User: The target is a putative restriction endonuclease domain-containing protein from Aquisphaera. What is its site like?

Target: MPDGERHEPIRGRLVEKAAGARSGWVELKLGAAPLAFCEAHDLGWVLPGTTDYRCFSHAAGRVRRPDISFVRKDRPPGGELPEGFSIVPPDLAVEVVSPRDLASELEEKLDDYRAANIPLAWVIYPDSRSAMVYRSDGSMSRVREDEDLPGEHVIPGFRLPLGAILPTASKGPGGSPPAAPGEAAREG

Starting 66-residue minibinder: HSRRDREAEERLRRYLREIESLAERMSELVKRGFRGGLSPEELAEIFAEAEEIFEEEDRIYEAIAQ

Modelled complex:
């Protein structure tokens, strides 16, 4: 395919931008509802993916930027978030997986969150339309599209239907039909 | 033919600029959604614009696939 080969760098940039827009969509949906809920109940701050956390004493110099995070109102000294980076760990860290994320990098993030005693982490898989919930005690739960992402004790009373925050359809170049890998292997 | 090749590349570059503009609009919507103090009506407007962005993105990728 000569034309395809000549245009491959441009098509690669299109895939990157579509993946970024898809991630932004999920961030907006995942952040806006809990932000409104937390404001109405005075629970704390829901923060976007530009928030730097430098709260990883087990790994000197480690900085993490979860796609979404939540900090309870009573965690920061003085009751206000510091400007710049936060040495206060979040109470919830959320990662939205894109097609180019490496599984080993995600595992390292989750290890850091657990080592920092972050009580709750959500990992959202838009392509398989599922999520995983990780807790500081090492337990984990799968959330299916027809189930809720739980706030548990971190955001009391909050539940968010997973299907409500996923895009209905994407035909972008990175949106090839993702069979969950296990689904193809479990045709029975 | 070099004219045909230039025209095809120009078309893909136009689509890239459109996708980049949509990504910028989405980034601004994310900033607005996280500002706080939004009414339910303001959130609905933000979500409606986000849907428009995805619909336009889908149109562009369909056009590229042709």
């Amino acid at each position: 395919m000569p034309d395809g080969e000549r245009h491959e760098p441009i098509r690669g940039r299109l895939v990157e931008k579509a993946a970024g827009a898809r991630s932004g969509w999920v961030e907006l949906k995942l952040g806006a509802a809990p932000l409104a809920f937390c404001e109405a109940h005075d629970l704390g701050w829901v923060l976007p993916g530009t928030t730097d956390y430098r709260c990883f004493s087990h790994a000197a110099g480690r900085v993490r930027r979860p796609d979404i995070s939540f900090v309870r109102k009573d965690r920061p000294p003085g009751g206000e978030l510091p400007e710049g980076f936060s040495i206060v760990p979040p109470d919830l860290a959320v990662e939205v997986v894109s097609p180019r994320d490496l599984a080993s990098e995600l595992e390292e993030k989750l290890d850091d969150y657990r080592a920092a005693n972050i009580p709750l982490a959500w990992v959202i898989y838009p392509d398989s339309r599922s999520a995983m919930v990780y807790r500081s005690d090492g337990s984990m739960s799968r959330v299916r599209e027809d189930e809720d992402l739980p706030g548990e004790h971190v955001i009391p009373g909050f539940r968010l239907p997973l299907g409500a925050i996923l895009p209905t359809a994407s035909k972008g170049p990175g949106g090839s039909p993702p069979a969950a890998p296990g689904e193809a292997a479990r045709e029975g | 033919h070099s004219r045909r090749d230039r025209e095809a590349e120009e078309r893909l570059r136009r689509y890239l600029r459109e996708i980049e503009s949509l990504a910028e609009r989405m980034s601004e919507l994310v900033k607005r959604g996280f500002r706080g103090g939004l009414s339910p009506e303001e959130l609905a407007e933000i979500f409606a614009e986000a849907e428009e962005i995805f619909e336009e993105e889908d149109r562009i990728y369909e056009a590229i696939a042709q």

Reply: The site is mostly helical, mixing hydrophobic target residues such as L14, W25 and L28 with charged ones such as K17 and R22. All structures and outcomes here are computational estimates, not measurements.

User: What do the binder substitutions F34->D, E51->V, F54->N and D58->A do?

Reply: The start has no reliable pose, so the old contacts are unknown. The calculation disfavors this variant against the parent sequence, meaning the best design so far. It also lacks a pose, leaving no contacts to explain why.

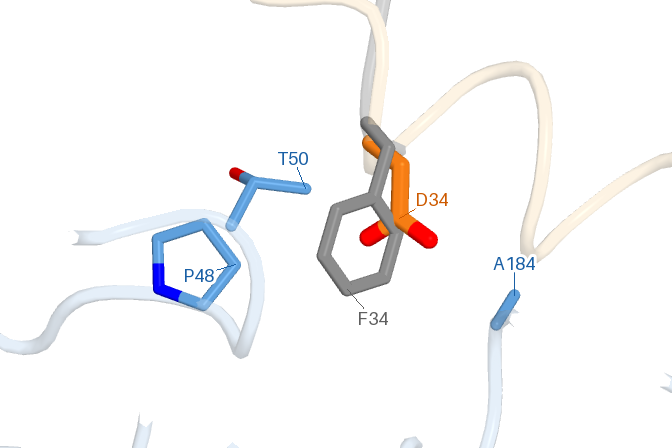
F34->D near target P48 and T50, with the old binder laid onto the new pose, the old side chain gray, the new orange and target residues blue. These views use one predicted model apiece and draw its polar contacts as dashes; only those that persist from model to model count as bonds in the text.

User: What about R13->Y with I19->L?

Reply: Neither first-helix residue has known partners. The calculation is about indifferent, and the binder remains unplaced. The parent sequence stays.

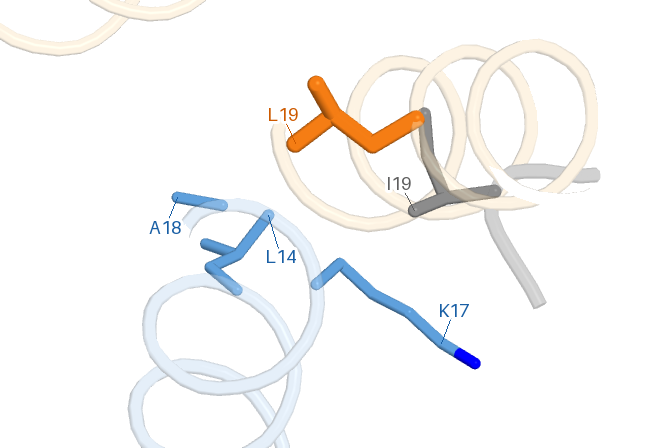
I19->L beside target L14, K17 and A18.

User: And A50->G, E57->N and Y61->R?

Reply: These second-helix residues also have no defined contacts. The variant is strongly favored and becomes the parent sequence. A pose emerges: binder G50 grazes target W25 and L28, N57 hydrogen-bonds to the backbone of target A18, and R61 has no consistent partner. Glycine may allow a closer approach while the amide anchors the helix, but their effects are not separated.

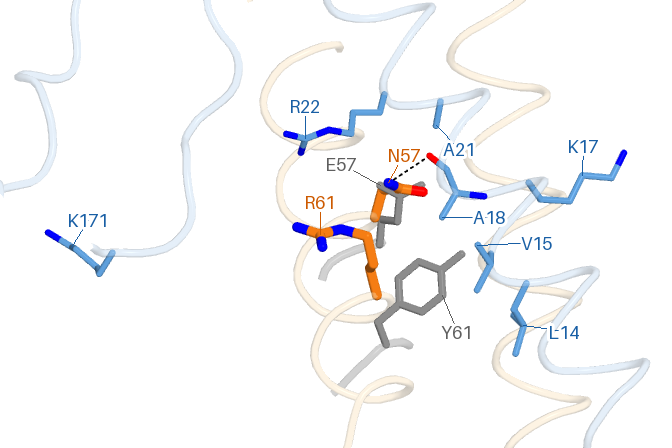
Y61->R and E57->N near target L14, A18 and R22.

User: How do M26->L, G50->A and N57->M fare?

Reply: Binder M26 rests against target A21, G24 and W25, while G50 and N57 sit as just described. The calculation strongly disfavors the variant, and no dependable pose remains. Methionine cannot replace the amide's hydrogen bond, and a branched leucine or added methyl may crowd target W25.

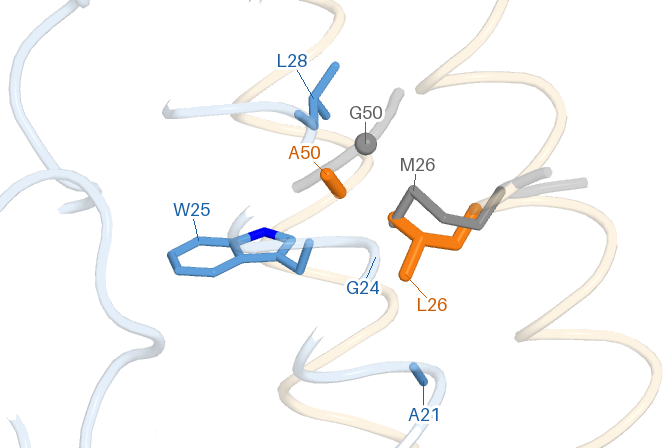
M26->L and G50->A by target A21, G24, W25 and L28.

User: What happens with R13->Y, L29->Y, V30->R and F54->V?

Reply: Binder R13 meets target I10, L29 meets target L28, V30 lies against target G24 and E27, and F54 against target R22, W25 and P167. This set is heavily disfavored. The binder cannot be placed reliably, perhaps because the larger residues at 29 and 30 do not fit against the target helix.

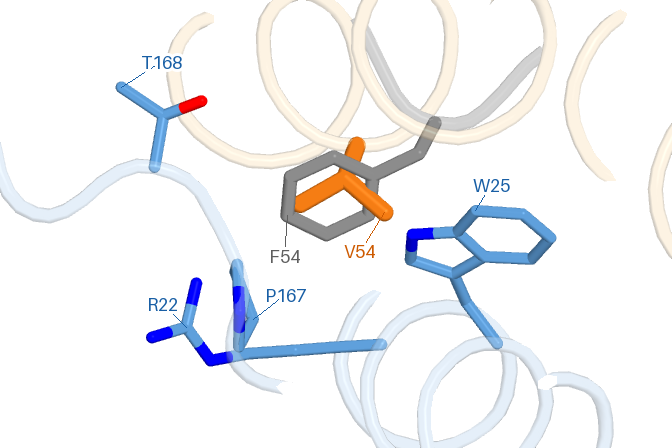
F54->V near target R22, W25 and P167.

User: Suppose I19->L comes with A23->G?

Reply: Binder I19 contacts target L14, K17 and A18, and A23 brushes target K17 and A21. The calculation favors the pair, and both carry forward. L19 keeps the same partners, and G23 skims target A21. Binder L16 gains target K17, although E9, F34 and L43 lose some packing. The helix may settle differently; the earlier neutral variant with L19 lacks a pose, so it cannot assign the credit.

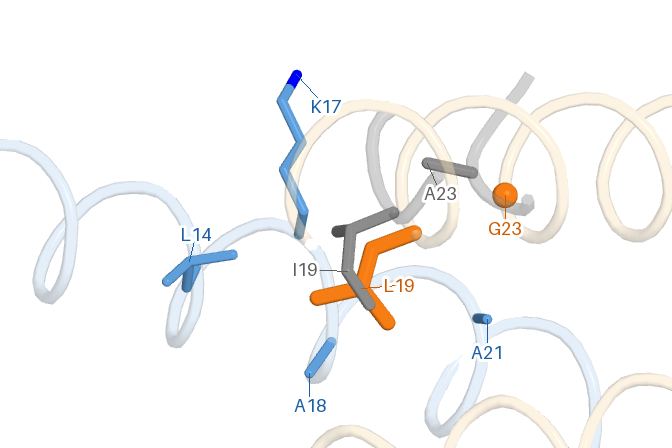
I19->L and A23->G beside target L14, K17, A18 and A21.

User: What of A8->K and G37->P?

Reply: Binder A8 lightly touches target H7, and the backbone of loop residue G37 hydrogen-bonds to target E39. The pair is disfavored. K8 meets target H7 but nears the positive target R11, P37 loses the bond, and binder F47 leaves target K29. Proline, rigid and lacking a backbone NH, is a plausible cause.

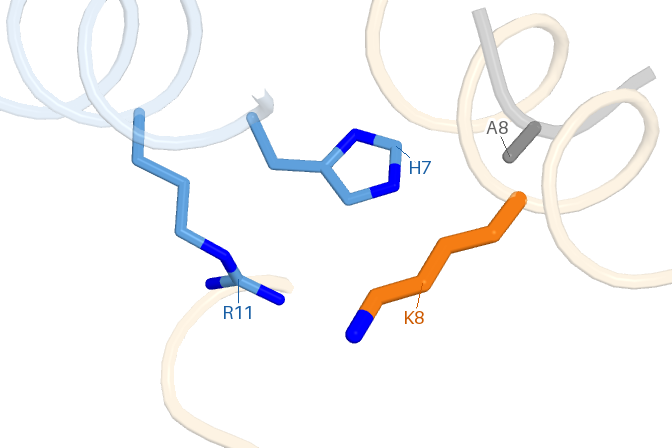
A8->K near target H7 and R11.

User: And E9->L, R13->Y, I46->L and R61->W?

Reply: Binder E9 grazes target H7 and I10. Binder R13, I46 and R61 contact target I10, L28 and A18 respectively, with both arginines near positive target residues. The calculation shows no clear preference, so the parent sequence stands. Packing largely persists, and W61 adds target V15 and P178. However, binder D58 loses its salt bridge to target R22, and I64 its backbone hydrogen bond to target R11, so gains and losses may cancel.

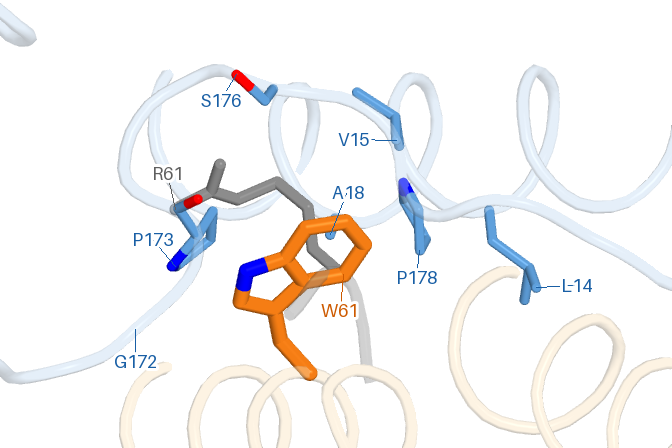
R61->W among target V15, A18 and P178.

User: Do D5->N and E9->D matter?

Reply: Binder D5 forms a salt bridge with target R6 near the negative target D3, while E9 skims target H7 and I10. The result is about level, and neither is kept. N5 rests on target R6 and D9 hydrogen-bonds to target H7, but binder R13 leaves target I10. This looks like an even trade.

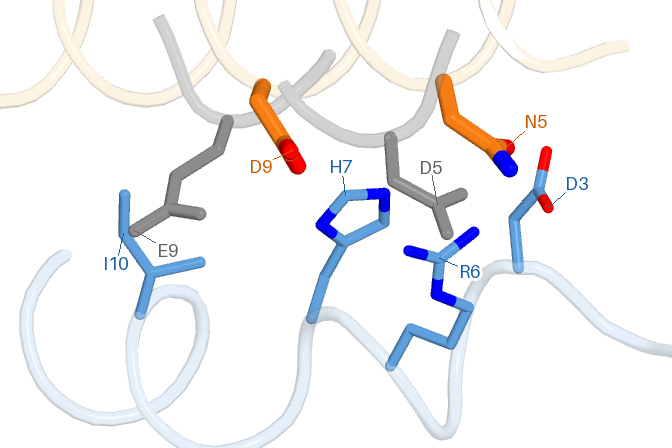
D5->N and E9->D by target D3, R6, H7 and I10.

User: How about L19->Q with F54->Y?

Reply: Binder L19 lies against target L14, K17 and A18, and F54 against target R22, W25 and P167. The calculation disfavors this variant. Y54 keeps its partners and adds a hydrogen bond to target R22, but Q19 disengages, and binder L12 and R13 lose packing. A polar residue at 19 probably loosens the first helix's fit.

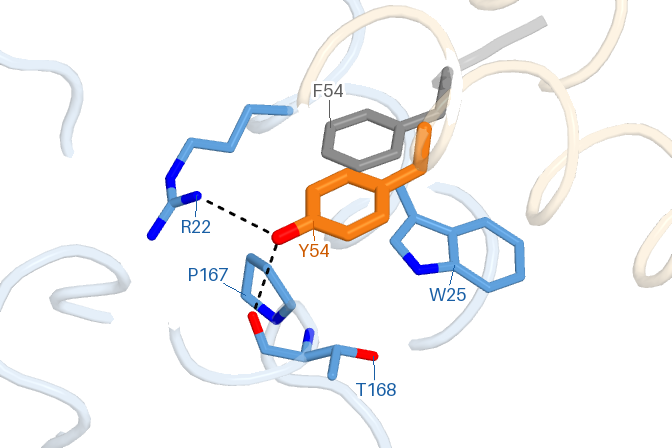
F54->Y beside target R22, W25 and P167.

User: What comes of R3->E, A8->K, F54->I and D58->N?

Reply: Binder R3 has no regular partner, A8 brushes target H7, F54 occupies the patch by target W25, and D58 pairs with target R22. The set is favored and becomes the parent sequence. I54 retains the phenylalanine's partners. N58 hydrogen-bonds to target R22 and the backbones of target T168 and A169, and touches target S170. Binder L43 regains target A32, while N57 leaves target A21. Since E3 stays free and K8 nears the like-charged target R11, positions 54 and 58 seem the likelier contributors, though neither is isolated.

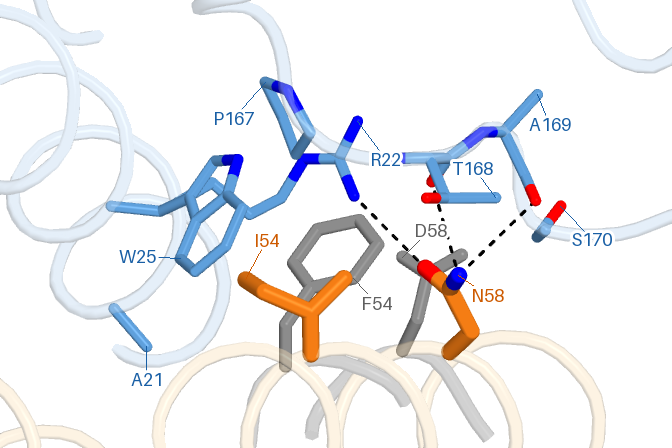
F54->I and D58->N near target R22, W25 and P167 through S170.

User: And E20->D, I46->Y and E51->M?

Reply: The old residues contact target K17, L28 and W25 respectively. The calculation disfavors this by a wide margin, and the pose becomes uncertain. Tyrosine may be too bulky beside target L28, though losing either glutamate could also matter.

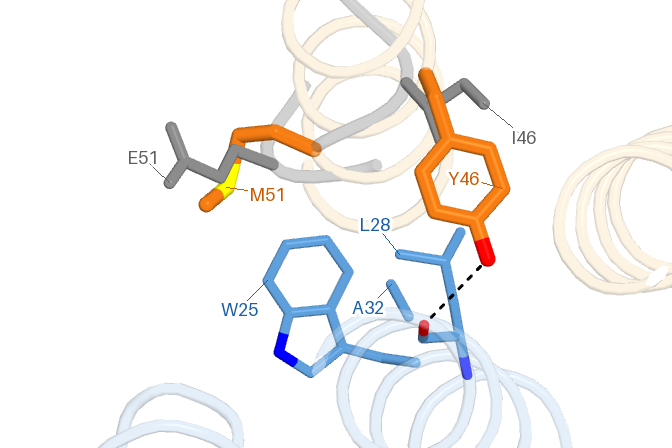
I46->Y and E51->M by target W25, L28 and A32.

User: What do E9->K, R13->L and F34->Y give?

Reply: Binder E9 touches target H7, binder R13 touches target I10, and F34 nestles among target G31, V46, L47, P48 and I68. The variant is disfavored. K9 contacts target H7 and I10, and L13 keeps target I10. Y34 hydrogen-bonds to the backbone of target E27 but leaves target V46 and I68, while binder L29 and L43 lose packing. The hydroxyl may draw the ring out of its hydrophobic pocket.

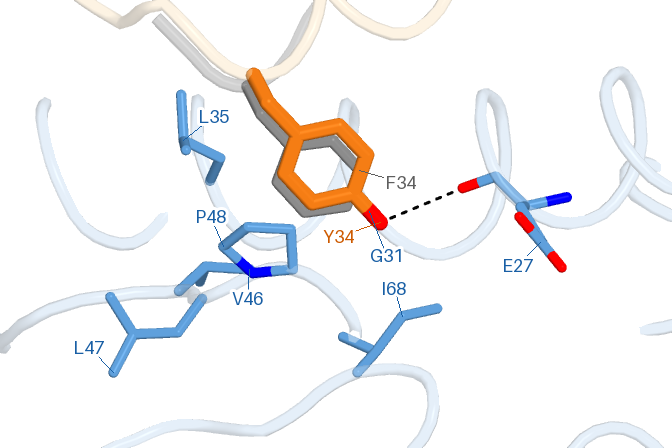
F34->Y among target E27, G31, V46, L47, P48 and I68.

User: Suppose the substitutions are E9->R, L22->K and E51->I?

Reply: Binder E9 meets target H7, L22 just reaches target A21, and E51 lies on target W25. These are strongly disfavored by the calculation, with no trustworthy pose. Lysine at 22 might disturb the binder's own core, and beta-branched isoleucine might fit poorly against the tryptophan.

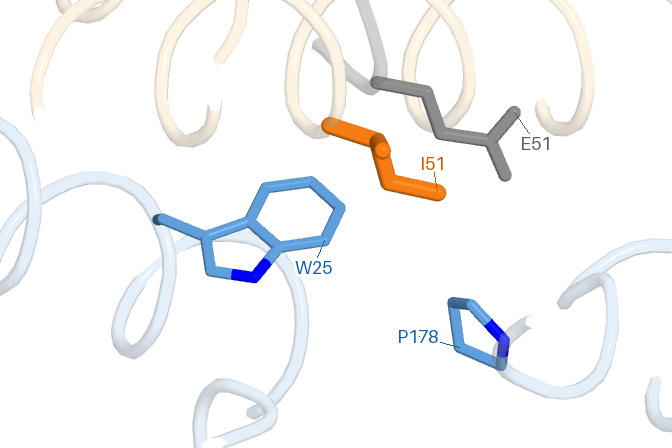
E51->I near target W25 and P178.

User: What about Y15->L and L43->Y?

Reply: Binder Y15 grazes target L14, and L43 sits on target A32. The calculation disfavors the pair. Both new residues keep those partners, and binder F47 gains target W25, so the contacts do not explain the result.

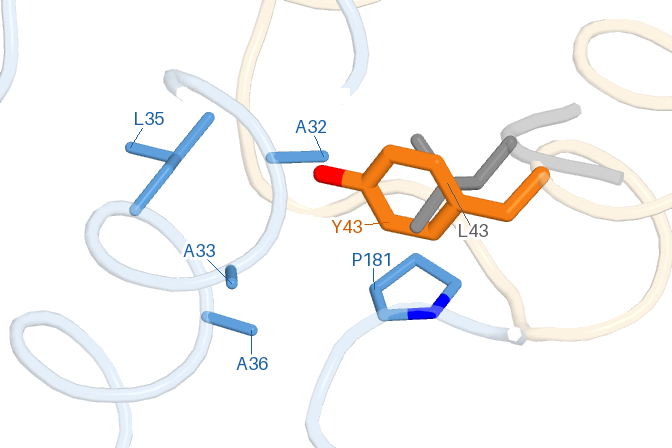
L43->Y beside target A32, A33, L35 and A36.

User: Which design is best overall?

Reply: It carries R3->E, A8->K, I19->L, A23->G, A50->G, F54->I, E57->N, D58->N and Y61->R. It is strongly favored over the start, with a confident predicted interface.

Its sequence: HSERDREKEERLRRYLRELESLGERMSELVKRGFRGGLSPEELAEIFAEGEEIIEENNRIREAIAQ

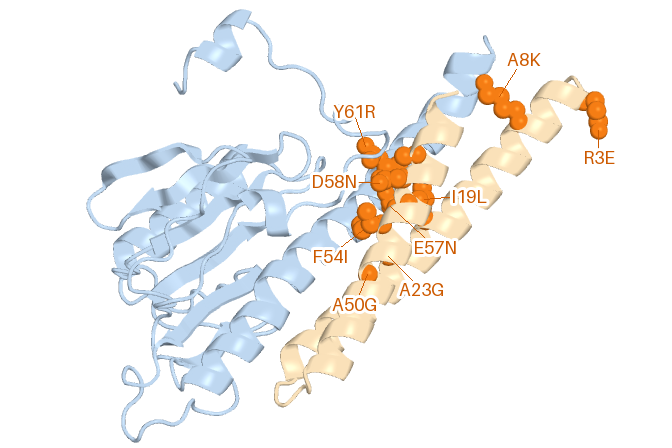
The whole final complex, with the target pale blue, the binder pale orange and side chains that differ from the start as orange spheres.

User: What does this target want from a binder?

Reply: The predictions favor two helices presenting closely fitting hydrophobic side chains. Binder L12, L16 and L19 gather around target L14; M26 and I54 meet target W25; and L29, V30, I46 and F47 surround target L28. Binder F34 fills the pocket by target V46 and I68. Glycines at binder 23 and 50 accompany gains, possibly by leaving room.

They also favor hydrogen bonds around this packing: binder N57 to the backbone of target A18, N58 to target R22 and the T168–A169 loop, and the G37 backbone to target E39.

Variants are disfavored when they include a polar residue at binder 19, a hydroxyl or charge at 34, proline at 37, larger residues at 29, 30 or 50, tyrosine at 43 or 46, or a hydrophobic replacement for E51. Each comes with other substitutions, so these are inferred cautions about predicted binding.